The target is a DUF7710 domain-containing protein from Rothia, or possibly one domain of it.

Target sequence: MDELYIWVVQGSSASFPSAIFSSREKAVRWIEKYKISGILSKYPLDISIYDWAITQGLFKPKRDDQKTPGFIQSFSTVHIEDSQYVDGVEEG

Starting nanobody, numbered sequentially along the chain: QVQLAESGGGLVQPGGSLRLSCSASGGYLELYKMGWYRQAPGKQRELVASIGDITDPSTNYADSVKGRFTISRDNVEKRVYLEMNNLKPEDTAVYYCNARKPGALYWGQGTQVTVSS

This is the structural model for those sequences.
Amino acid sequence: MDELYIWVVQGSSASFPSAIFSSREKAVRWIEKYKISGILSKYPLDISIYDWAITQGLFKPKRDDQKTPGFIQSFSTVHIEDSQYVDGVEEG
Amino acid sequence: QVQLAESGGGLVQPGGSLRLSCSASGGYLELYKMGWYRQAPGKQRELVASIGDITDPSTNYADSVKGRFTISRDNVEKRVYLEMNNLKPEDTAVYYCNARKPGALYWGQGTQVTVSS
């Protein structure tokens, strides 16, 4: 079974994502169409980043504070792919 | 959201040492890739050293500082350090720490390091 991913776009001045796409191509077309500035991120579907990192062998909780709701809801990893856009153009 | 503040900069003689500190407030520091960058007058900001997040804690150094500088982090005290030894005039710059995770990038205000006789 292949893992499913979604592509989330959050604008530079936004406090939340305004668009989610089933493929990178669809996200990029939308970003280019409206000349969006923001971050495009690839998220696994139906699994939190915390749980995903554990199943990928990227993280194992050791301390009790790493098992709290605050930590879990804040969890992130450099292994989540992201790309920055400025006025519809991907930046390095 | 994380707020960052650098300290420990100053004037030092060539061959001297400094320890920069970056304090963080908000969030869980271990979830961020941390870095030190520097910018000399008239130059672009450049990476000096980085240390990865809890999922990839590897360190990386610019060639010009390898063997002289060491990055480290203390996730309990929410601090990142840059130990700078054998300082040279070309290390003179404003040094910035940053914190990065998917969808987010935060910078400190910078601390000046001047290496001069």

All structures and binding effects described here are computed predictions, and none comes from experiment.

The first candidate puts threonine in place of Leu31 in CDR1 and serine in place of Gly103 in CDR3, and is predicted to bind about as tightly as the starting design. Thr31 keeps leucine's contacts with target Phe71, Phe75 and Ser76, but no longer reaches Ser74. Position 103 trades a backbone hydrogen bond to target Asp82 for bonds to Gln10 and Ser41. Gains and losses may cancel, and the starting design remains the running best.

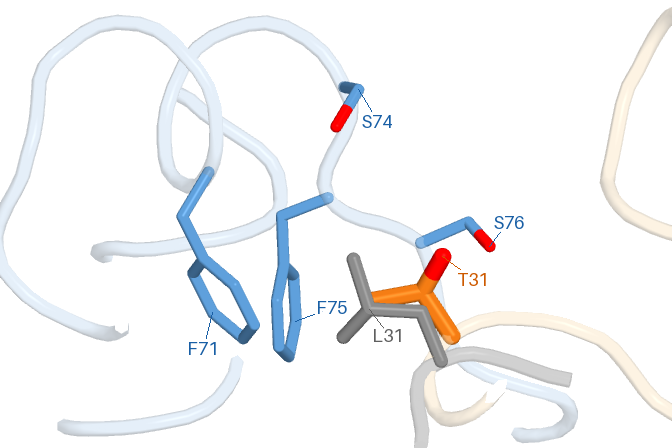
Threonine in place of Leu31 near target Phe71, Ser74, Phe75 and Ser76, with the old side chain gray, the new one orange and target residues blue. In every panel, a dashed line is a polar contact in that particular model; the text goes by what most predictions agree on, which may be fewer bonds.

With histidine in place of Asp53 in CDR2 and lysine in place of Arg100 in CDR3, the nanobody is about as likely to bind, by the model. Aspartate hydrogen-bonds to the backbone of target Val78, whereas the histidine ring lies against Phe75, Val78 and His79. Lysine, though still positive, does not maintain arginine's salt bridge to target Asp82. The wider packing may offset the lost polar contacts. Neither edit is kept.

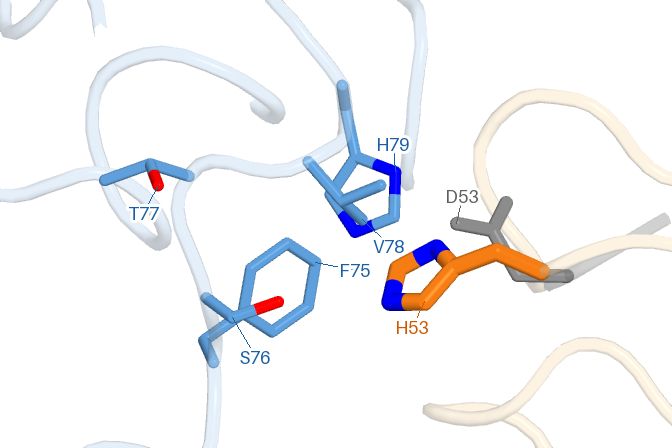
Histidine in place of Asp53, with target Phe75, Val78 and His79.

Asparagine in place of Glu30 in CDR1, together with methionine in place of Thr55 in CDR2, gives what is expected to be a much weaker binder. Glu30 forms a salt bridge with target Arg63, while Thr55 rests against target Leu58, Phe75 and Thr77 and hydrogen-bonds to the last. The edits remove both the charge and the hydroxyl. The candidate cannot be placed reliably on the target and is dropped, with the two effects unresolved.

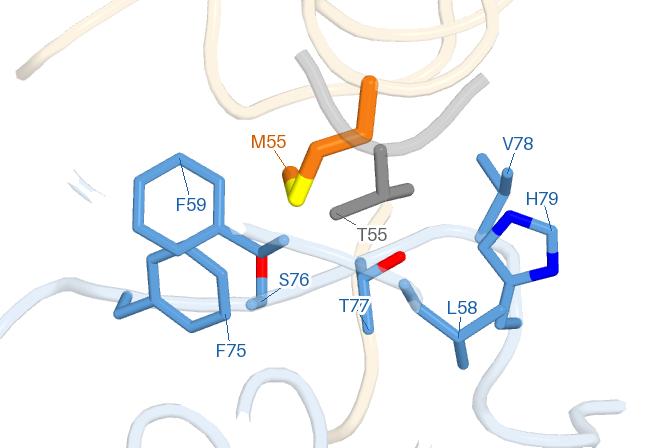
Methionine in place of Thr55, with target Leu58, Phe75 and Thr77.

The next candidate has asparagine in place of Leu31 and aspartate in place of Thr55, and is predicted to bind far more weakly. Both original residues touch target Phe75. An amide and a carboxylate could be costly to strip of water against this greasy surface, but no dependable pose is available to support the idea. The running best stands.

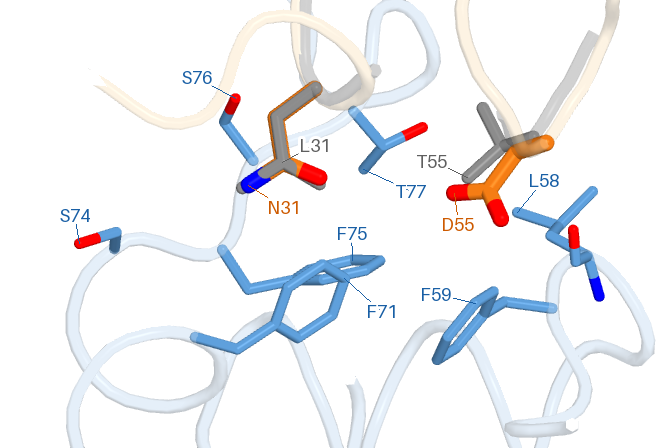
Asparagine in place of Leu31 and aspartate in place of Thr55, laid onto the earlier design's pose near target Leu58, Phe71 and Phe75.

Isoleucine in place of Glu30 leaves the expected binding strength essentially unchanged. Glutamate pairs with target Arg63, hydrogen-bonds to Gln66 and touches Phe71, and isoleucine makes no lasting contact at all. Salt bridges exposed to water often contribute little, which may be why this one is dispensable. The edit is not adopted.

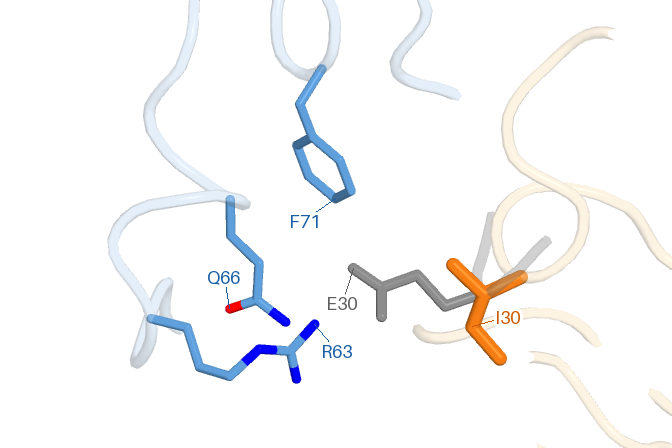
Isoleucine in place of Glu30, with target Arg63, Gln66 and Phe71.

A candidate with tyrosine in place of Arg100 is, by the model, neither more nor less likely to bind. The salt bridge to target Asp82 disappears, while the new ring and the binder's Pro102 both settle against target Val78. Nonpolar contact apparently substitutes for the charge pair without improving on it, so Arg100 stays.

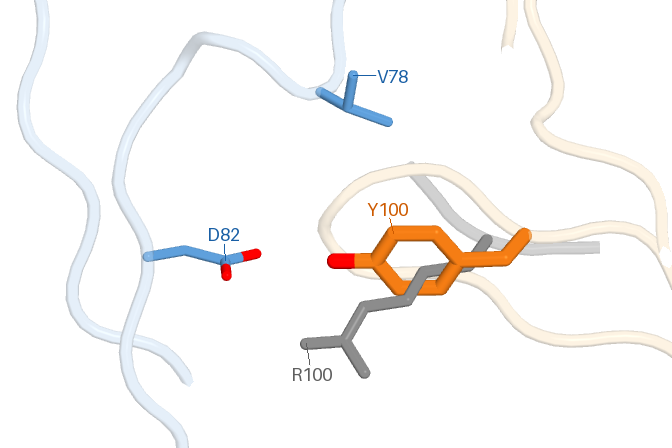
Tyrosine in place of Arg100, with target Val78 and Asp82.

When isoleucine in place of Glu30 is combined with aspartate in place of Pro102 in CDR3, the nanobody is far less likely to bind, by the model. No trustworthy pose emerges, and the pair is discarded. Since the isoleucine is tolerated alone, suspicion falls on the aspartate, by itself or in combination. Proline sits against target Thr77 and Ile80, and a carboxylate would plausibly suit that patch poorly, especially with target Asp82 nearby.

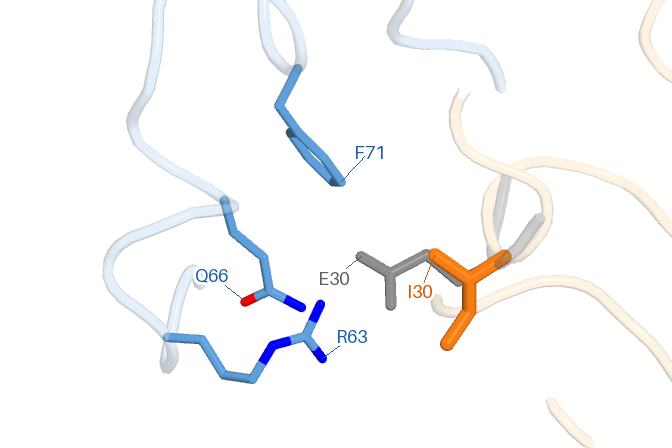
Isoleucine in place of Glu30, laid onto the earlier design's pose near target Arg63, Gln66 and Phe71.

With leucine in place of Pro102, the candidate is predicted to bind more tightly. Leucine retains the contact with target Ile80, gives up Thr77 and extends to Ile49, while its backbone hydrogen-bonds to Ser76. The binder's Lys101 also gains a bond to the backbone of target Ser74, although Leu31 and Gly103 each lose a backbone bond. A larger hydrophobic side chain and a less constrained backbone may fit this site better. This candidate becomes the running best.

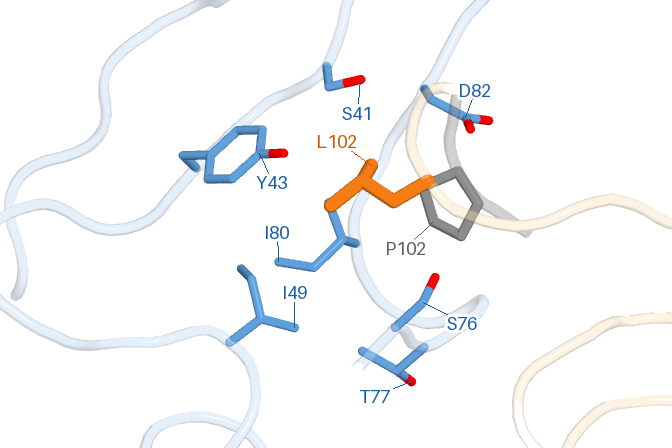
Leucine in place of Pro102, with target Ile49, Ser76, Thr77 and Ile80.

Arginine in place of Lys33 in CDR1 makes no appreciable difference to predicted binding. Both long, positive side chains lean on target Val78. Elsewhere the binder's Arg100 loses its salt bridge and Leu102 loses touch with target Ile49, suggesting that neither contact is essential. Lysine is retained.

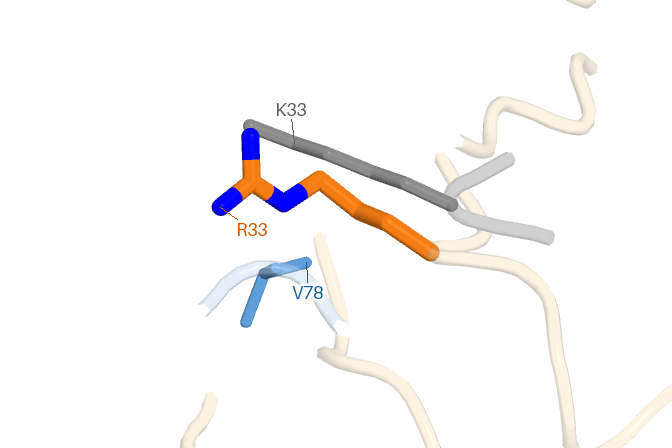
Arginine in place of Lys33, beside target Val78.

The candidate carrying serine in place of Thr55 is expected to be a weaker binder. Serine preserves the hydrogen bond to target Thr77, and its backbone bonds to His79, but the packing against Leu58, Phe75 and Thr77 is gone. The two side chains differ by one methyl group, which probably supplies that snug fit. The edit is set aside.

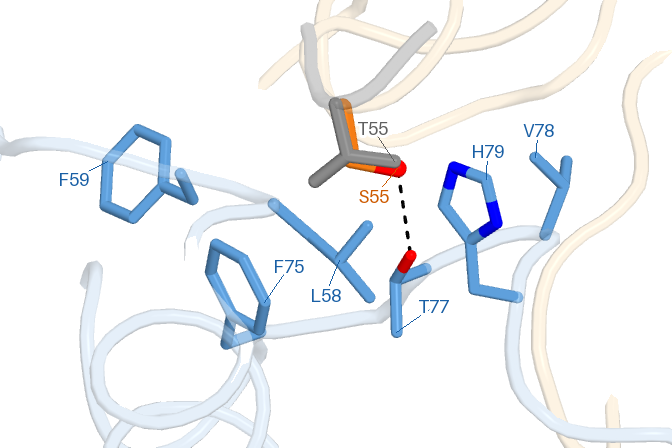
Serine in place of Thr55, with target Leu58, Phe75, Thr77 and His79.

Valine in place of Asp56 in CDR2 makes the nanobody less likely to bind, by the model. In the running best, aspartate lies against target His79. Valine touches both His79 and Val78, while the binder's Leu102 slips off target Ile49. The added nonpolar contact brings no net benefit, perhaps because a carboxylate is a better partner for histidine, and Asp56 remains.

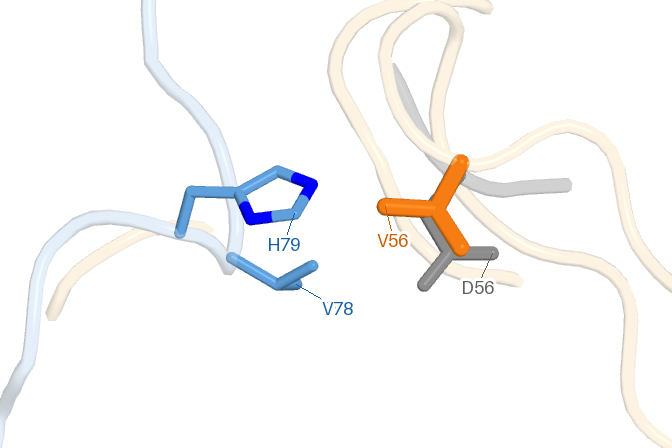
Valine in place of Asp56, with target Val78 and His79.

Given glutamine in place of Thr55, the candidate is predicted to bind much more weakly. Its position on the target is too uncertain for contacts to be assigned, and it is not pursued. A long, polar side chain may simply not fit the space that threonine fills among target Leu58, Phe75 and Thr77.

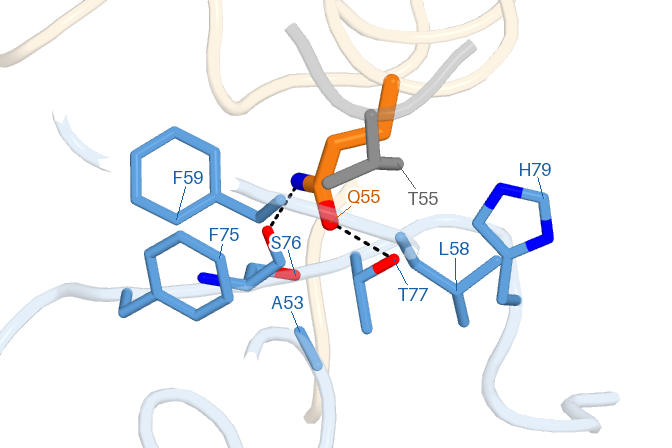
Glutamine in place of Thr55, with target Leu58, Phe59, Phe75 and Thr77.

Aspartate in place of Glu30 and threonine in place of Asp56 together yield a binder expected to be weaker. Asp30 keeps the contacts with target Arg63 and Phe71 and adds a hydrogen bond to Gln66, while Thr56 hydrogen-bonds to His79. However, the binder's Lys33 and Asp53 no longer lie against target Val78, and Arg100 parts from target Asp82. These losses might reflect a shifted pose, for which neither edit can be singled out. Both are left behind.

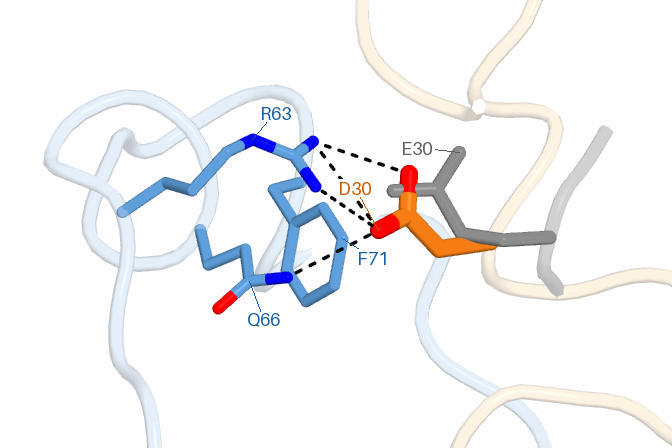
Aspartate in place of Glu30, with target Arg63, Gln66 and Phe71.

With glutamine in place of Lys101 and asparagine in place of Leu105, both in CDR3, the candidate is more likely to bind, by the model. Glutamine keeps lysine's contacts with target Ser74 and Ser76 and adds a hydrogen bond to Ser76, as suits an amide that can both donate and accept. Position 105 only grazes target Gln84 before and after. The binder's Leu31 regains its backbone bond to target Ser76, while Leu102 now lies against that serine, losing its own bond to it and its contact with Ile49. The two edits share the credit and enter the running best together.

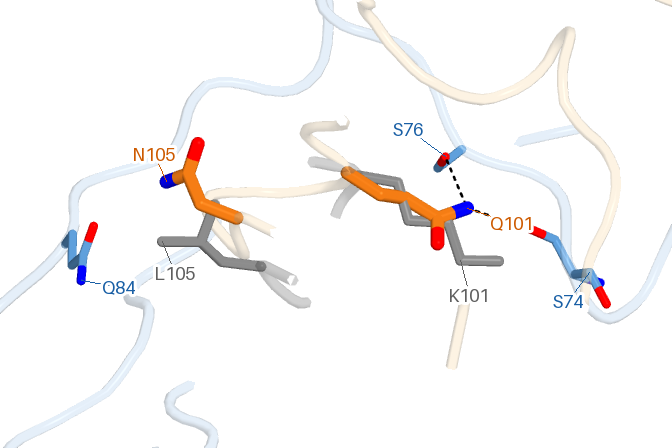
Glutamine in place of Lys101 and asparagine in place of Leu105, with target Ser74, Ser76 and Gln84.

Tyrosine in place of Lys33 is predicted to make the nanobody bind more weakly. Either residue touches target Val78, so the contacts do not explain the difference. As arginine is tolerated here, a flexible or positive side chain may be preferred to a rigid ring. Lys33 stays.

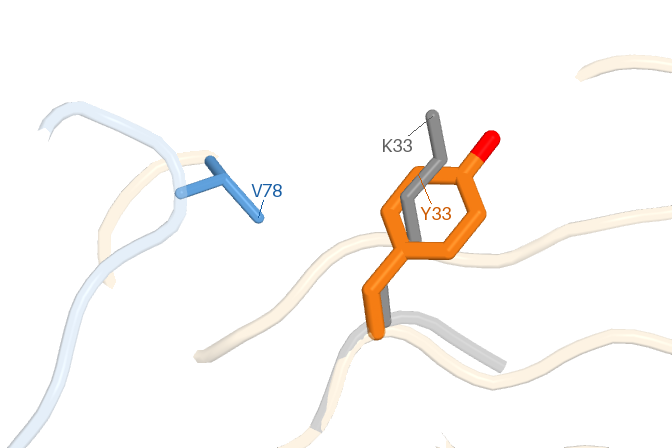
Tyrosine in place of Lys33, beside target Val78.

The candidate with phenylalanine in place of Leu29 in CDR1 is expected to be a stronger binder. Neither side chain makes steady contact with the target, so the effect is presumably indirect, perhaps through support of the loop. The binder's Asp56 gains a hydrogen bond to target His79 as the Thr55 backbone loses one, and Leu31 leaves target Ser74. These shifts offer no clear explanation. Phe29 joins the running best.

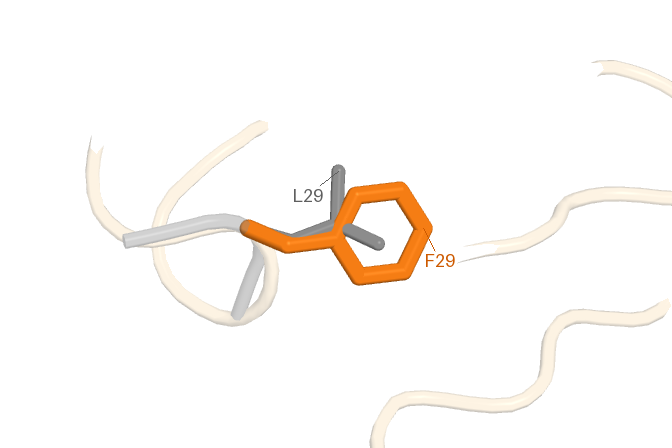
Phenylalanine in place of Leu29, with no target residue close enough to be drawn.

Asparagine in place of Thr55 leaves the candidate much less likely to bind, by the model. It still touches and hydrogen-bonds to target Thr77, and its backbone bonds to His79, but it exchanges Leu58 and Phe75 for Phe59. The binder's Glu30 and Asp56 also lose their hydrogen bonds to target Gln66 and His79. As with serine, the bond to Thr77 seems insufficient without threonine's packing, and the edit is rejected.

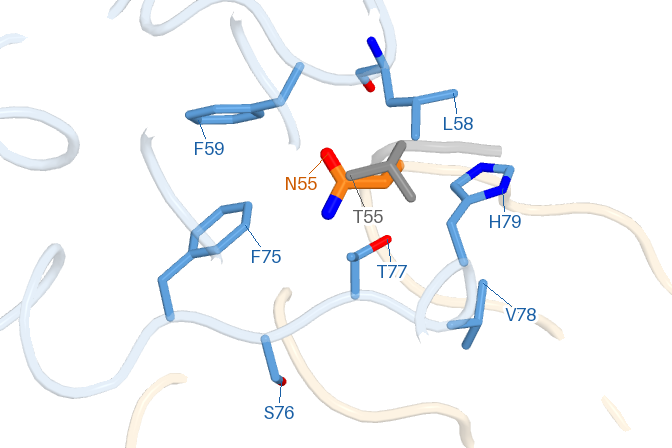
Asparagine in place of Thr55, with target Leu58, Phe59, Phe75, Thr77 and His79.

With proline in place of Leu102, restoring the original residue, the nanobody is predicted to bind more weakly. Both residues lie against target Ser76 and Ile80, so leucine's advantage persists without the Ile49 contact and may come from a fuller fit or a freer backbone. The binder's Glu30 also ends up near the like charge of target Asp65, a possible further cost. Leucine is kept.

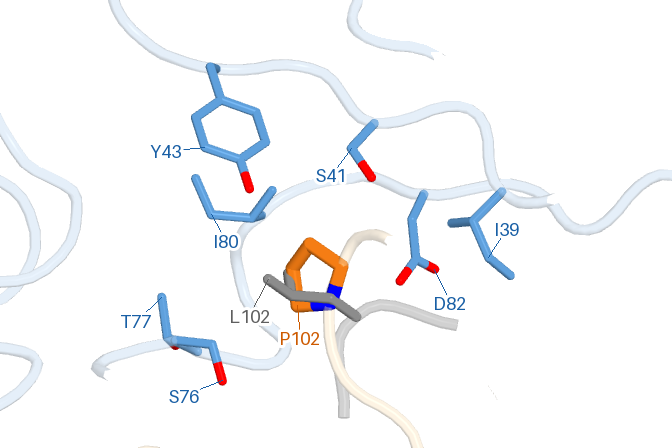
Proline in place of Leu102, with target Ser76, Thr77 and Ile80.

The best design overall therefore has phenylalanine in place of Leu29, glutamine in place of Lys101, leucine in place of Pro102 and asparagine in place of Leu105. It is expected to be a much stronger binder than the starting nanobody, although its interface is modelled with only moderate confidence.

Final sequence: QVQLAESGGGLVQPGGSLRLSCSASGGYFELYKMGWYRQAPGKQRELVASIGDITDPSTNYADSVKGRFTISRDNVEKRVYLEMNNLKPEDTAVYYCNARQLGANYWGQGTQVTVSS

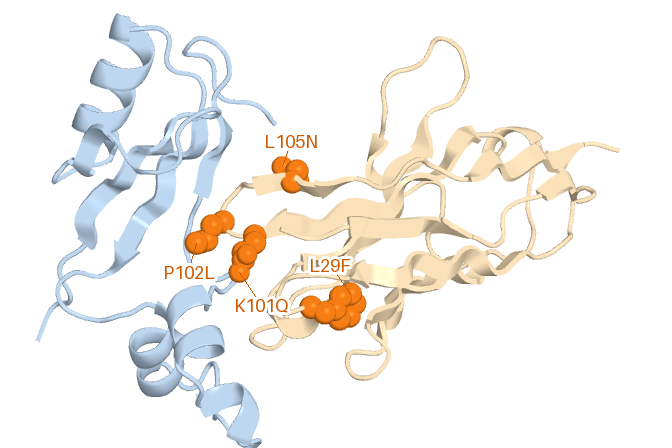
The final complex, with the target pale blue, the binder pale orange and the side chains that differ from the start as orange spheres.

The predictions favor a binder that fits closely along the target's stretch from Phe71 to Ile80 and against Leu58 and Phe59. Binder position 55 is the most demanding: threonine offers both a hydroxyl for target Thr77 and compact packing against Leu58 and Phe75. At binder position 102, hydrophobic leucine is preferred beside target Ile80. The neutral amide of Gln101 suits target Ser74 and Ser76, though it is assessed only alongside Asn105, and Phe29 helps without steadily touching the target. The binder's Tyr28 and Leu31 cover target Phe71, and Ile54 covers target Phe59, but the tyrosine and isoleucine are never varied.

The salt bridges from the binder's Glu30 and Arg100 appear individually replaceable. The model instead favors keeping lysine or arginine at binder position 33, next to target Val78, and aspartate at 56, next to target His79. It disfavors serine, asparagine or glutamine at 55, tyrosine at 33, valine at 56 and a return to proline at 102. Methionine or aspartate at 55 and aspartate at 102 are also suspect, though each is seen only with a second edit.